# Substitutions in an antibody Fv against a clostridial immunity protein

The target was an Immunity protein 30 domain-containing protein from Clostridia.

Target sequence: MVKPISYISYGENEKKIIKAGIVEIRKVLMGNDKNKKRSLLFALDWFMDPYFKQDISDIHNELVELLQTVVISSTDDDVSEDALQLLCDYEWPPFEILEKNINRVSQRLKPDVLYAVNMDKEI

Starting Fv, numbered sequentially along each chain: VH: QVQLVQSGAEVKKPGSSVKVSCKASGYPLRSPSISWVRQAPGQGLEWIGGINAFRNTINYNAKFQGRVTITVDKSTTTAYMELSSLRSEDTAVYFCARNLKLSSPGLMPVWGQGTTVTVSS VL: DIQMTQSPSSLSASVGDRVTITCKASQSIDIFLAWYQQKPGKAPKFLIYALGFSGSGVPDRFSGSGSGTDFTLTISSLQPEDFATYFCQQLFSDPFTFGQGTKLEIK

In silico complex, binder last:
């Protein structure tokens, strides 16, 4: 039997937080509840994907900085990895916060962060 | 906006191979995740496999394992699906599609126009 | 592999009707199911993910429900542009299998 893909439940609560703006997003992502963080990050996939045409231009620059901060500061590698995937999926270097703080990244994620900060190169 | 443009129709003999291309364009598409799906005439949709270019992971539907190869050229943002040892039942329209990646791998919001592959004696 | 079975295989309805299409999974897929619409000669169009997310420009008359093994797509008041084939897809595990389709025809 193939192992199921990891499931994170998310929905209307997360949509409300995102629509409320960067202050509310930051409160969750810098808080202490791993499941809430992951649910919000999974919902952000739908807002950051340009296909869905959600207008996040008012928070975009701050969101990109916040996601980098989550990668380097979260004690939960799953949360850091989710945030890193959003950056790699939808954004482009430079990732200055990641570059300047590579030594704070967990050993498990350091290769992935190094890939992300260099993905504008031929790798 | 993201667009996927596929190569043109192919007519093939049984036993040969076909390689379909899928060029991704639009911002921001740097590390595409692409799935391949086919649809035989008058039939349903069949997931063939997918690639996540960021994680360098490829998953194949076991039905096609050994006959299908999925690749990506990151420099041209073009995905390829090659199907070998073609049979008449491989006659179908072949679609590429971009996945959602974090929240729902396998979900396909953006589709290419399709490539008709006809396998006939 | 998880098999997805749609019911009915085809359905005739009139503009203005309320229509339901069901999809049954061979094992629990929790809530991880998507619906697609396909018109002849076109690629499928993403409609609804069961977690309450919709494709771009999908009208409010489309709604999805269910969990576990039993799922329903509802069109509350059919419009002429809704006559198409509808597919469910499970997103629980690869291969991400589709239902066989439900063809919705004008009565």

All structures and binding effects described here were predicted by computation, not measured in experiments.

## 1. Heavy-chain L102A

The first step, L102A, shortened a CDR-H3 leucine that lay among target F42, D82, Q85 and L86 and made a backbone hydrogen bond to target D45. The predicted effect on affinity was strongly detrimental, and the starting design remained the current lead. Alanine reached only target F42 and Q85, the binder shifted, and heavy-chain S103 lost its hydrogen bond to target Y10. The leucine probably anchored the loop by filling a pocket between helices.

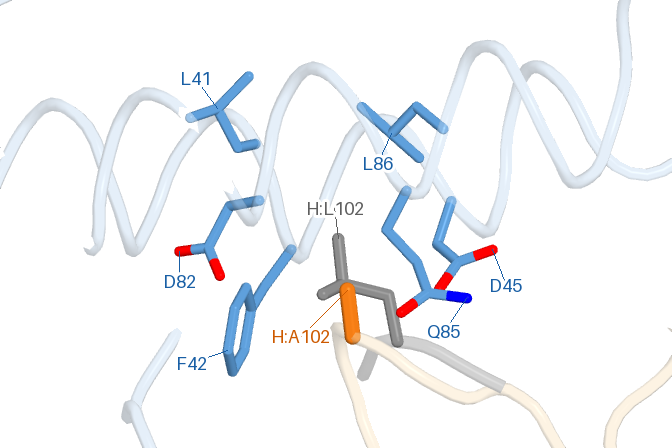
Heavy-chain L102A, with the old side chain in gray, the new in orange, and target residues including F42, Q85 and L86 in blue. Each close-up shows one of several predicted models, with close polar atoms joined by dashes; the text follows the consensus of the predictions, so the two can differ.

## 2. Heavy-chain P109I and light-chain S56W

P109I replaced a CDR-H3 proline that rested on target Y51 and F52, with a backbone hydrogen bond to the tyrosine. S56W replaced a CDR-L2 serine touching that same tyrosine. The change was predicted to be roughly neutral for binding and was not kept. Isoleucine retained only target F52, while tryptophan met target Y51 and K53, so losses and gains may have cancelled.

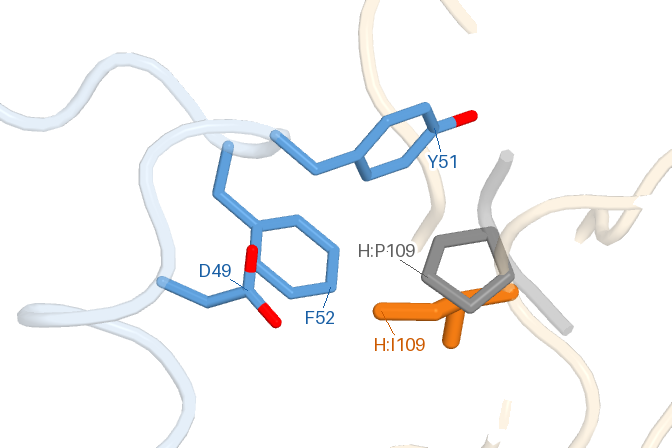
Heavy-chain P109I beside target D49, Y51 and F52.

## 3. Heavy-chain R55S and light-chain F53I and D94S

R55S removed a CDR-H2 arginine that formed a salt bridge with target E81 and a hydrogen bond with Q85. F53I removed a CDR-L2 ring lying against target Y10, G11, K15 and W46, and D94S altered a CDR-L3 residue that grazed target V2. Applied to the current lead, these substitutions yielded a looser predicted binder and were discarded. Neither serine held a contact, isoleucine met only target W46 and F52, and light-chain G52 lost its backbone hydrogen bond to target K15. Losing the charge pair, the ring or both could explain the decline.

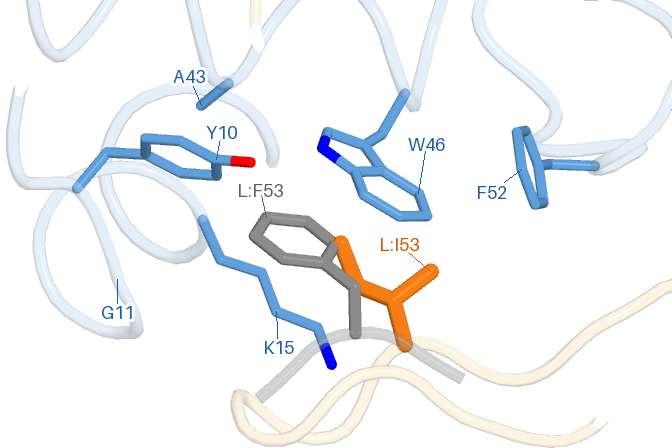
Light-chain F53I with target Y10, K15, W46 and F52.

## 4. Heavy-chain K101S

K101S replaced a CDR-H3 lysine that lay against target D89 and formed a salt bridge with it. The expected effect on affinity was beneficial, and the variant became the current lead. Serine hydrogen-bonded to target D89, while its backbone bonded to target D45, Q85 and Y90. Light-chain S56 also gained a hydrogen bond to the backbone of target Y51. A small polar residue apparently let the loop settle closer, which outweighed the salt bridge.

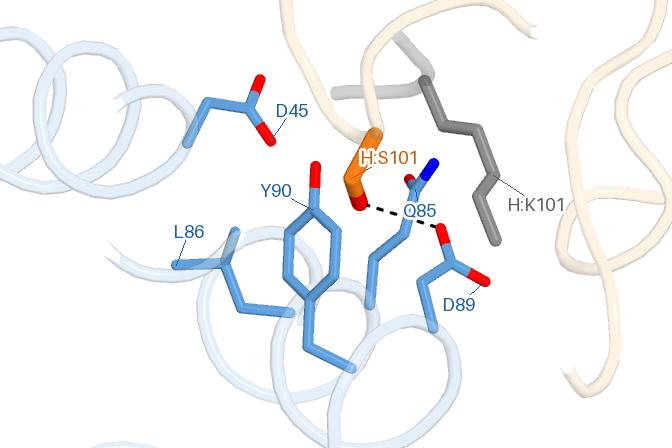
Heavy-chain K101S among target D45, Q85, D89 and Y90.

## 5. Heavy-chain T57K and L100E

T57K changed a CDR-H2 threonine touching target V2, and L100E changed a CDR-H3 leucine set against target D45, W46, D49 and F52. The change hurt predicted binding and was not retained. Lysine only brushed target K3. Glutamate gained a hydrogen bond to target Y90, but left W46 and sat close to the acidic D45 and D49. Heavy-chain L102 also lost its backbone bond to target D45. Charge repulsion was a likely cause, although L100E was not tested alone.

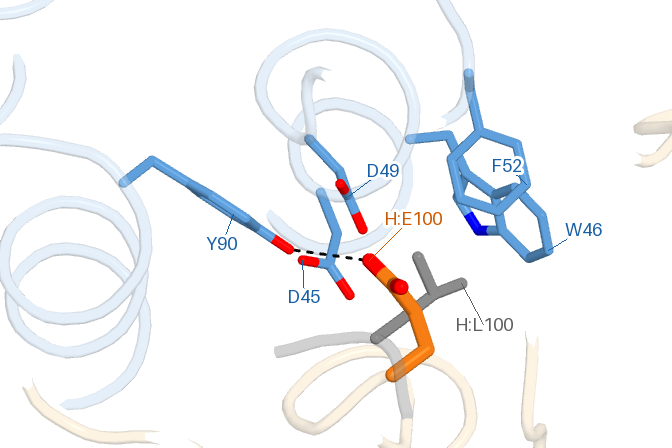
Heavy-chain L100E with target D45, W46, D49, F52 and Y90.

## 6. Heavy-chain T57K and light-chain I31V and D94Y

T57K again replaced the threonine on target V2, now alongside I31V in CDR-L1 and D94Y in CDR-L3, where neither original residue had a stable contact. Together they yielded a tighter predicted binder, and all three were carried forward. Tyrosine lay against target I5, while lysine and valine made no lasting contact. Elsewhere, heavy-chain R30, F54 and K74 gained packing against target M119, D112 and Y115, respectively, and light-chain F32 and F92 left target Y7. The tyrosine's hydrophobic contact was a plausible contributor, but its share could not be separated.

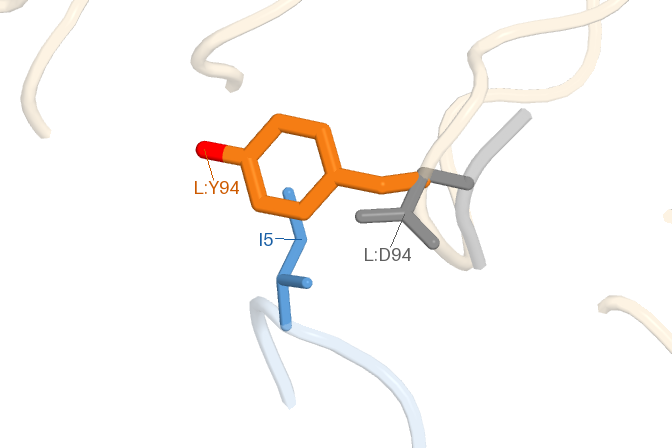
Light-chain D94Y next to target I5.

## 7. Heavy-chain S101L

S101L replaced the serine that, in the current lead, hydrogen-bonded to target Q85 and D89. The modelled effect on affinity was detrimental, so serine stayed. Leucine touched target D89 but made neither bond, and the return of light-chain F32 and F92 to target Y7 did not compensate. As in step 4, the site seemed to prefer a compact hydrogen-bonding residue to a larger one.

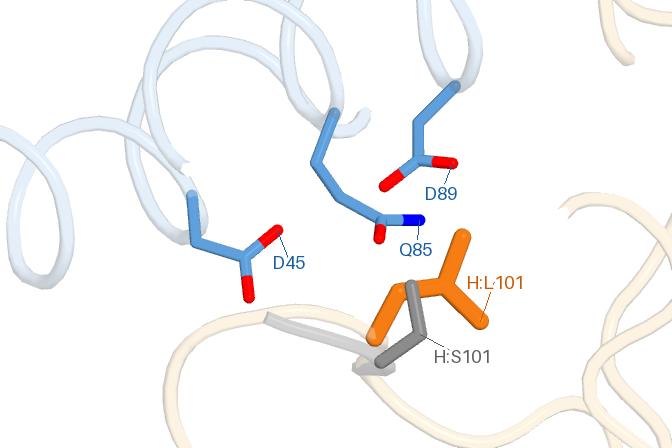
Heavy-chain S101L with target D45, Q85 and D89.

## 8. Heavy-chain L100D and S101G and light-chain F53Y

L100D replaced the leucine on target D45, W46, D49 and F52, and S101G removed the serine bonded to target Q85 and D89. F53Y added a hydroxyl to the ring on target Y10, K15 and W46. The change was predicted to hurt binding severely and was dropped. The variant could not be placed reliably on the target, so no contacts explained the result. An added acid near target aspartates and a more flexible loop were possible causes.

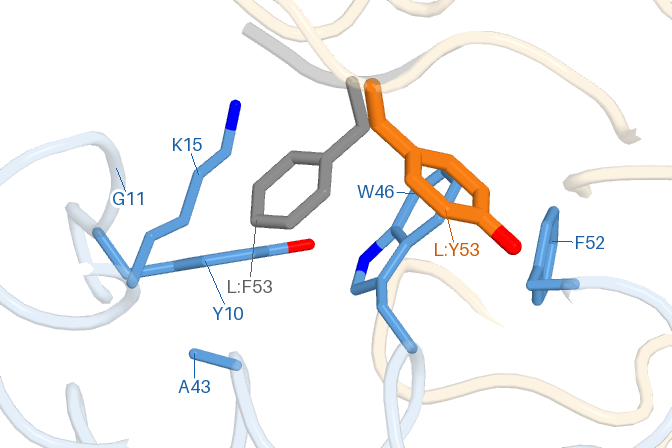
Light-chain F53Y, laid onto the earlier design's pose, near target Y10, K15 and W46.

## 9. Heavy-chain F54Y and light-chain F53Y

This step converted two phenylalanines to tyrosine. Heavy-chain F54, in CDR-H2, had touched target L84, Q85, C88 and D112, and light-chain F53 had touched target Y10, K15 and W46. Applied to the current lead, the pair yielded a looser computed binder and was set aside. The heavy-chain tyrosine exchanged target D112 for Y115, and the light-chain tyrosine added target G11. Heavy-chain R30 and K74 lost their packing against target M119 and Y115. With both rings still engaged, the contacts offered no clear explanation.

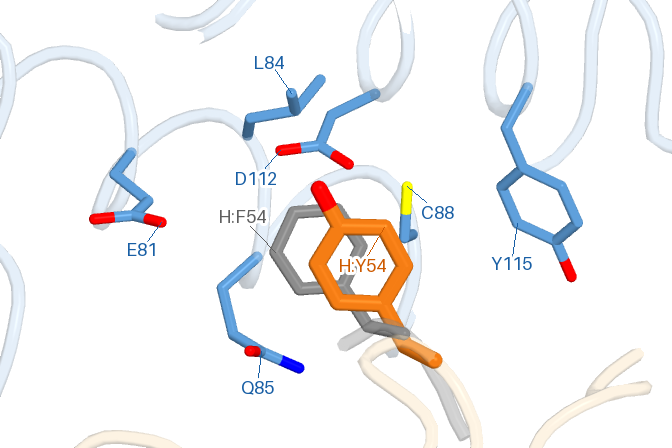
Heavy-chain F54Y with target L84, Q85, C88, D112 and Y115.

## 10. Heavy-chain S31R and L107I and light-chain S93M

S31R enlarged a CDR-H1 serine that skimmed target C88 and D89, L107I reshaped a CDR-H3 leucine on target W46, and S93M lengthened a CDR-L3 serine on target V2. No appreciable effect on affinity was expected, and the current lead stood. Arginine reached target Y115, isoleucine kept W46, and methionine spanned V2 and P4. The heavy-chain packing gained in step 6 disappeared, perhaps offsetting these additions.

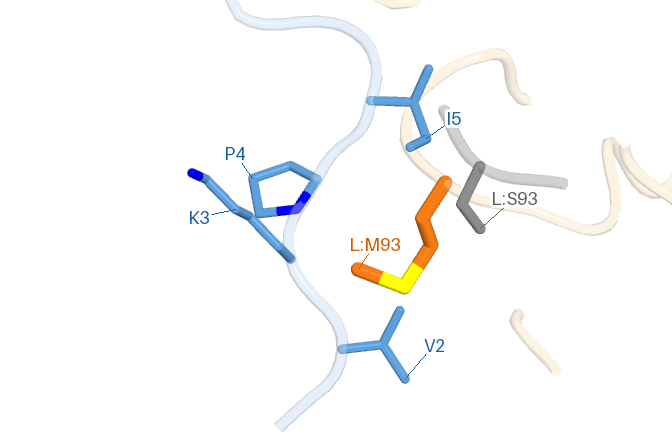
Light-chain S93M beside target V2, K3, P4 and I5.

## 11. Heavy-chain L29S and L107P

L29S replaced a CDR-H1 leucine with no persistent target contact, and L107P replaced the leucine on target W46. The change helped predicted binding, and both substitutions entered the current lead. Serine hydrogen-bonded to target D89, and proline stayed against target W46. Heavy-chain V2 gained contact with target P50 and Y51, although heavy-chain R30 left target W92 and M119, and heavy-chain R55 approached the similarly charged target R38. The new hydrogen bond, a stiffer CDR-H3 or both may have been responsible.

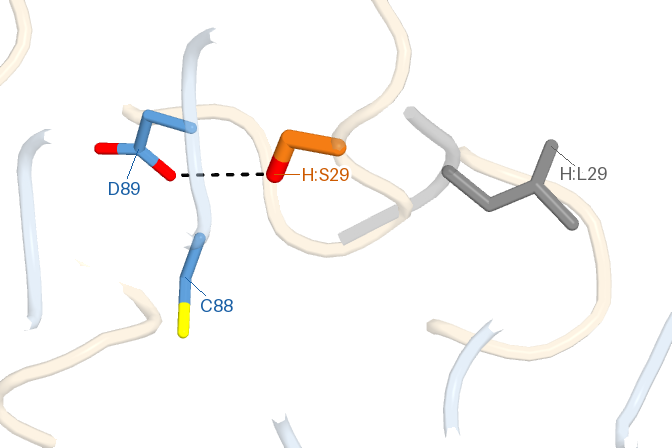
Heavy-chain L29S near target C88 and D89, with the old binder laid onto the new pose.

## 12. Heavy-chain L100N and L102K and light-chain Y94D

L100N replaced the leucine on target D45, W46, D49 and F52, and L102K replaced the leucine enclosed by target L41, F42, D82, Q85 and L86. Y94D removed the tyrosine on target I5. These substitutions yielded a looser predicted binder and were not kept. Lysine stayed in the pocket and formed a salt bridge with target D45, but asparagine lost target D49 and F52, and aspartate found no stable partner. Hydrogen bonds from heavy-chain S29 and S101 to target D89 and D45, respectively, also vanished. The new charge pair apparently could not repay the lost packing and hydrogen bonds.

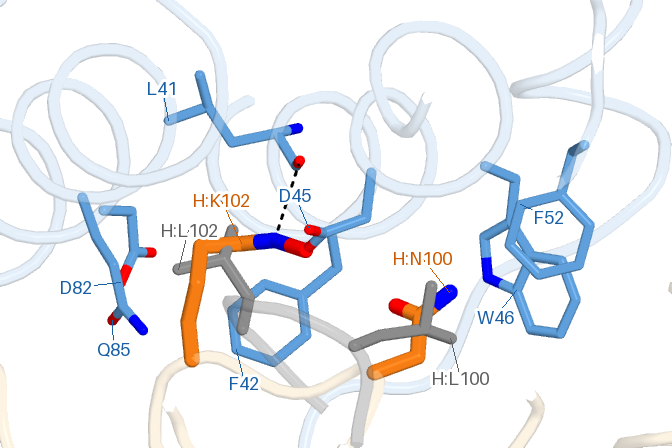
Heavy-chain L102K and L100N with target L41, F42, D45, W46 and F52.

## 13. Heavy-chain R98Q and light-chain L51R and G55I

R98Q neutralized a CDR-H3 arginine by then only marginally touching target D89 and Y90. In CDR-L2, L51R replaced a leucine on target Y10, and G55I replaced a glycine at the edge of target F52. The predicted effect on affinity was detrimental, leaving the current lead unchanged. Isoleucine settled against target F52, but neither glutamine nor the new arginine held a contact, and heavy-chain S29 lost its bond to target D89. These losses probably outweighed the added packing.

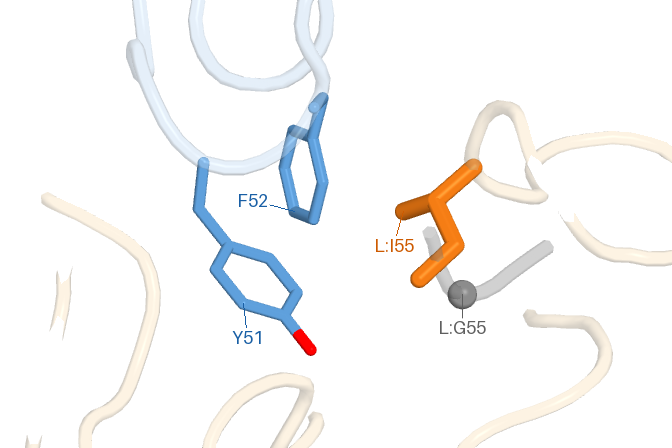
Light-chain G55I beside target Y51 and F52.

## 14. Light-chain L51F and F53L

L51F enlarged the leucine on target Y10, while F53L removed the ring on target Y10, K15 and W46. The change hurt modelled binding and was not adopted. The new phenylalanine did not engage the target, and the new leucine kept target Y10 and W46 but lost K15. Because the swap preserved composition, it suggested that this surface required a particular shape as well as hydrophobicity.

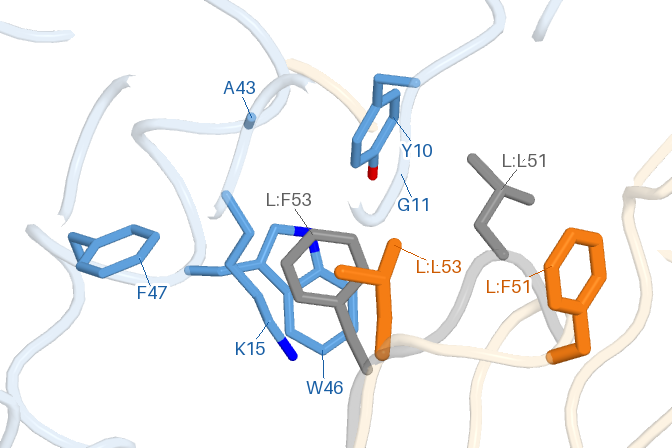
Light-chain F53L and L51F with target Y10, K15 and W46.

## The best design and the target's preferences

The best design came from step 11 and was predicted to bind far better than the start, with a confidently modelled interface. It carried heavy-chain L29S, T57K, K101S and L107P, and light-chain I31V and D94Y.

Final sequence: VH: QVQLVQSGAEVKKPGSSVKVSCKASGYPSRSPSISWVRQAPGQGLEWIGGINAFRNKINYNAKFQGRVTITVDKSTTTAYMELSSLRSEDTAVYFCARNLSLSSPGPMPVWGQGTTVTVSS VL: DIQMTQSPSSLSASVGDRVTITCKASQSIDVFLAWYQQKPGKAPKFLIYALGFSGSGVPDRFSGSGSGTDFTLTISSLQPEDFATYFCQQLFSYPFTFGQGTKLEIK

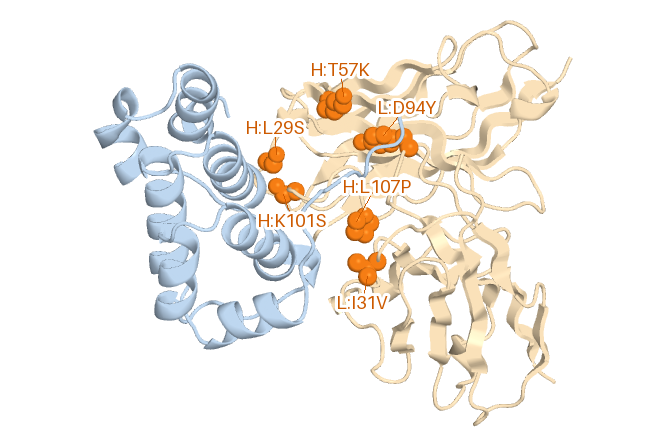
The final complex, with the target in pale blue, the binder in pale orange, and side chains that differ from the start as orange spheres.

The predictions favored a CDR-H3 that alternated hydrophobic and small polar residues. Heavy-chain L100 covered target W46 and F52, heavy-chain S101 hydrogen-bonded among target D45, Q85, D89 and Y90, and heavy-chain L102 filled the pocket beside target F42 and L86. Single substitutions gave the firmest evidence: serine outperformed lysine and leucine at heavy-chain 101, and leucine far outperformed alanine at 102.

Preferences around this core rested on combined substitutions and were less certain. In the heavy chain, the favored design offered a small hydrogen-bonding residue at 29 for target D89, arginine at 55 for target E81 and D82, and a nonpolar residue at 107 for target W46. In the light chain, it placed leucine at 51 and phenylalanine at 53 on the surface around target Y10, and tyrosine at 94 against target I5.

The predictions disfavored designs that put acidic or polar residues at heavy-chain 100, added bulk at 101, shortened or charged 102, or replaced light-chain L51 or F53. Larger side chains at the rim, such as tryptophan at light-chain 56 or methionine at light-chain 93, reached more of the target but brought no predicted gain in the combinations tried.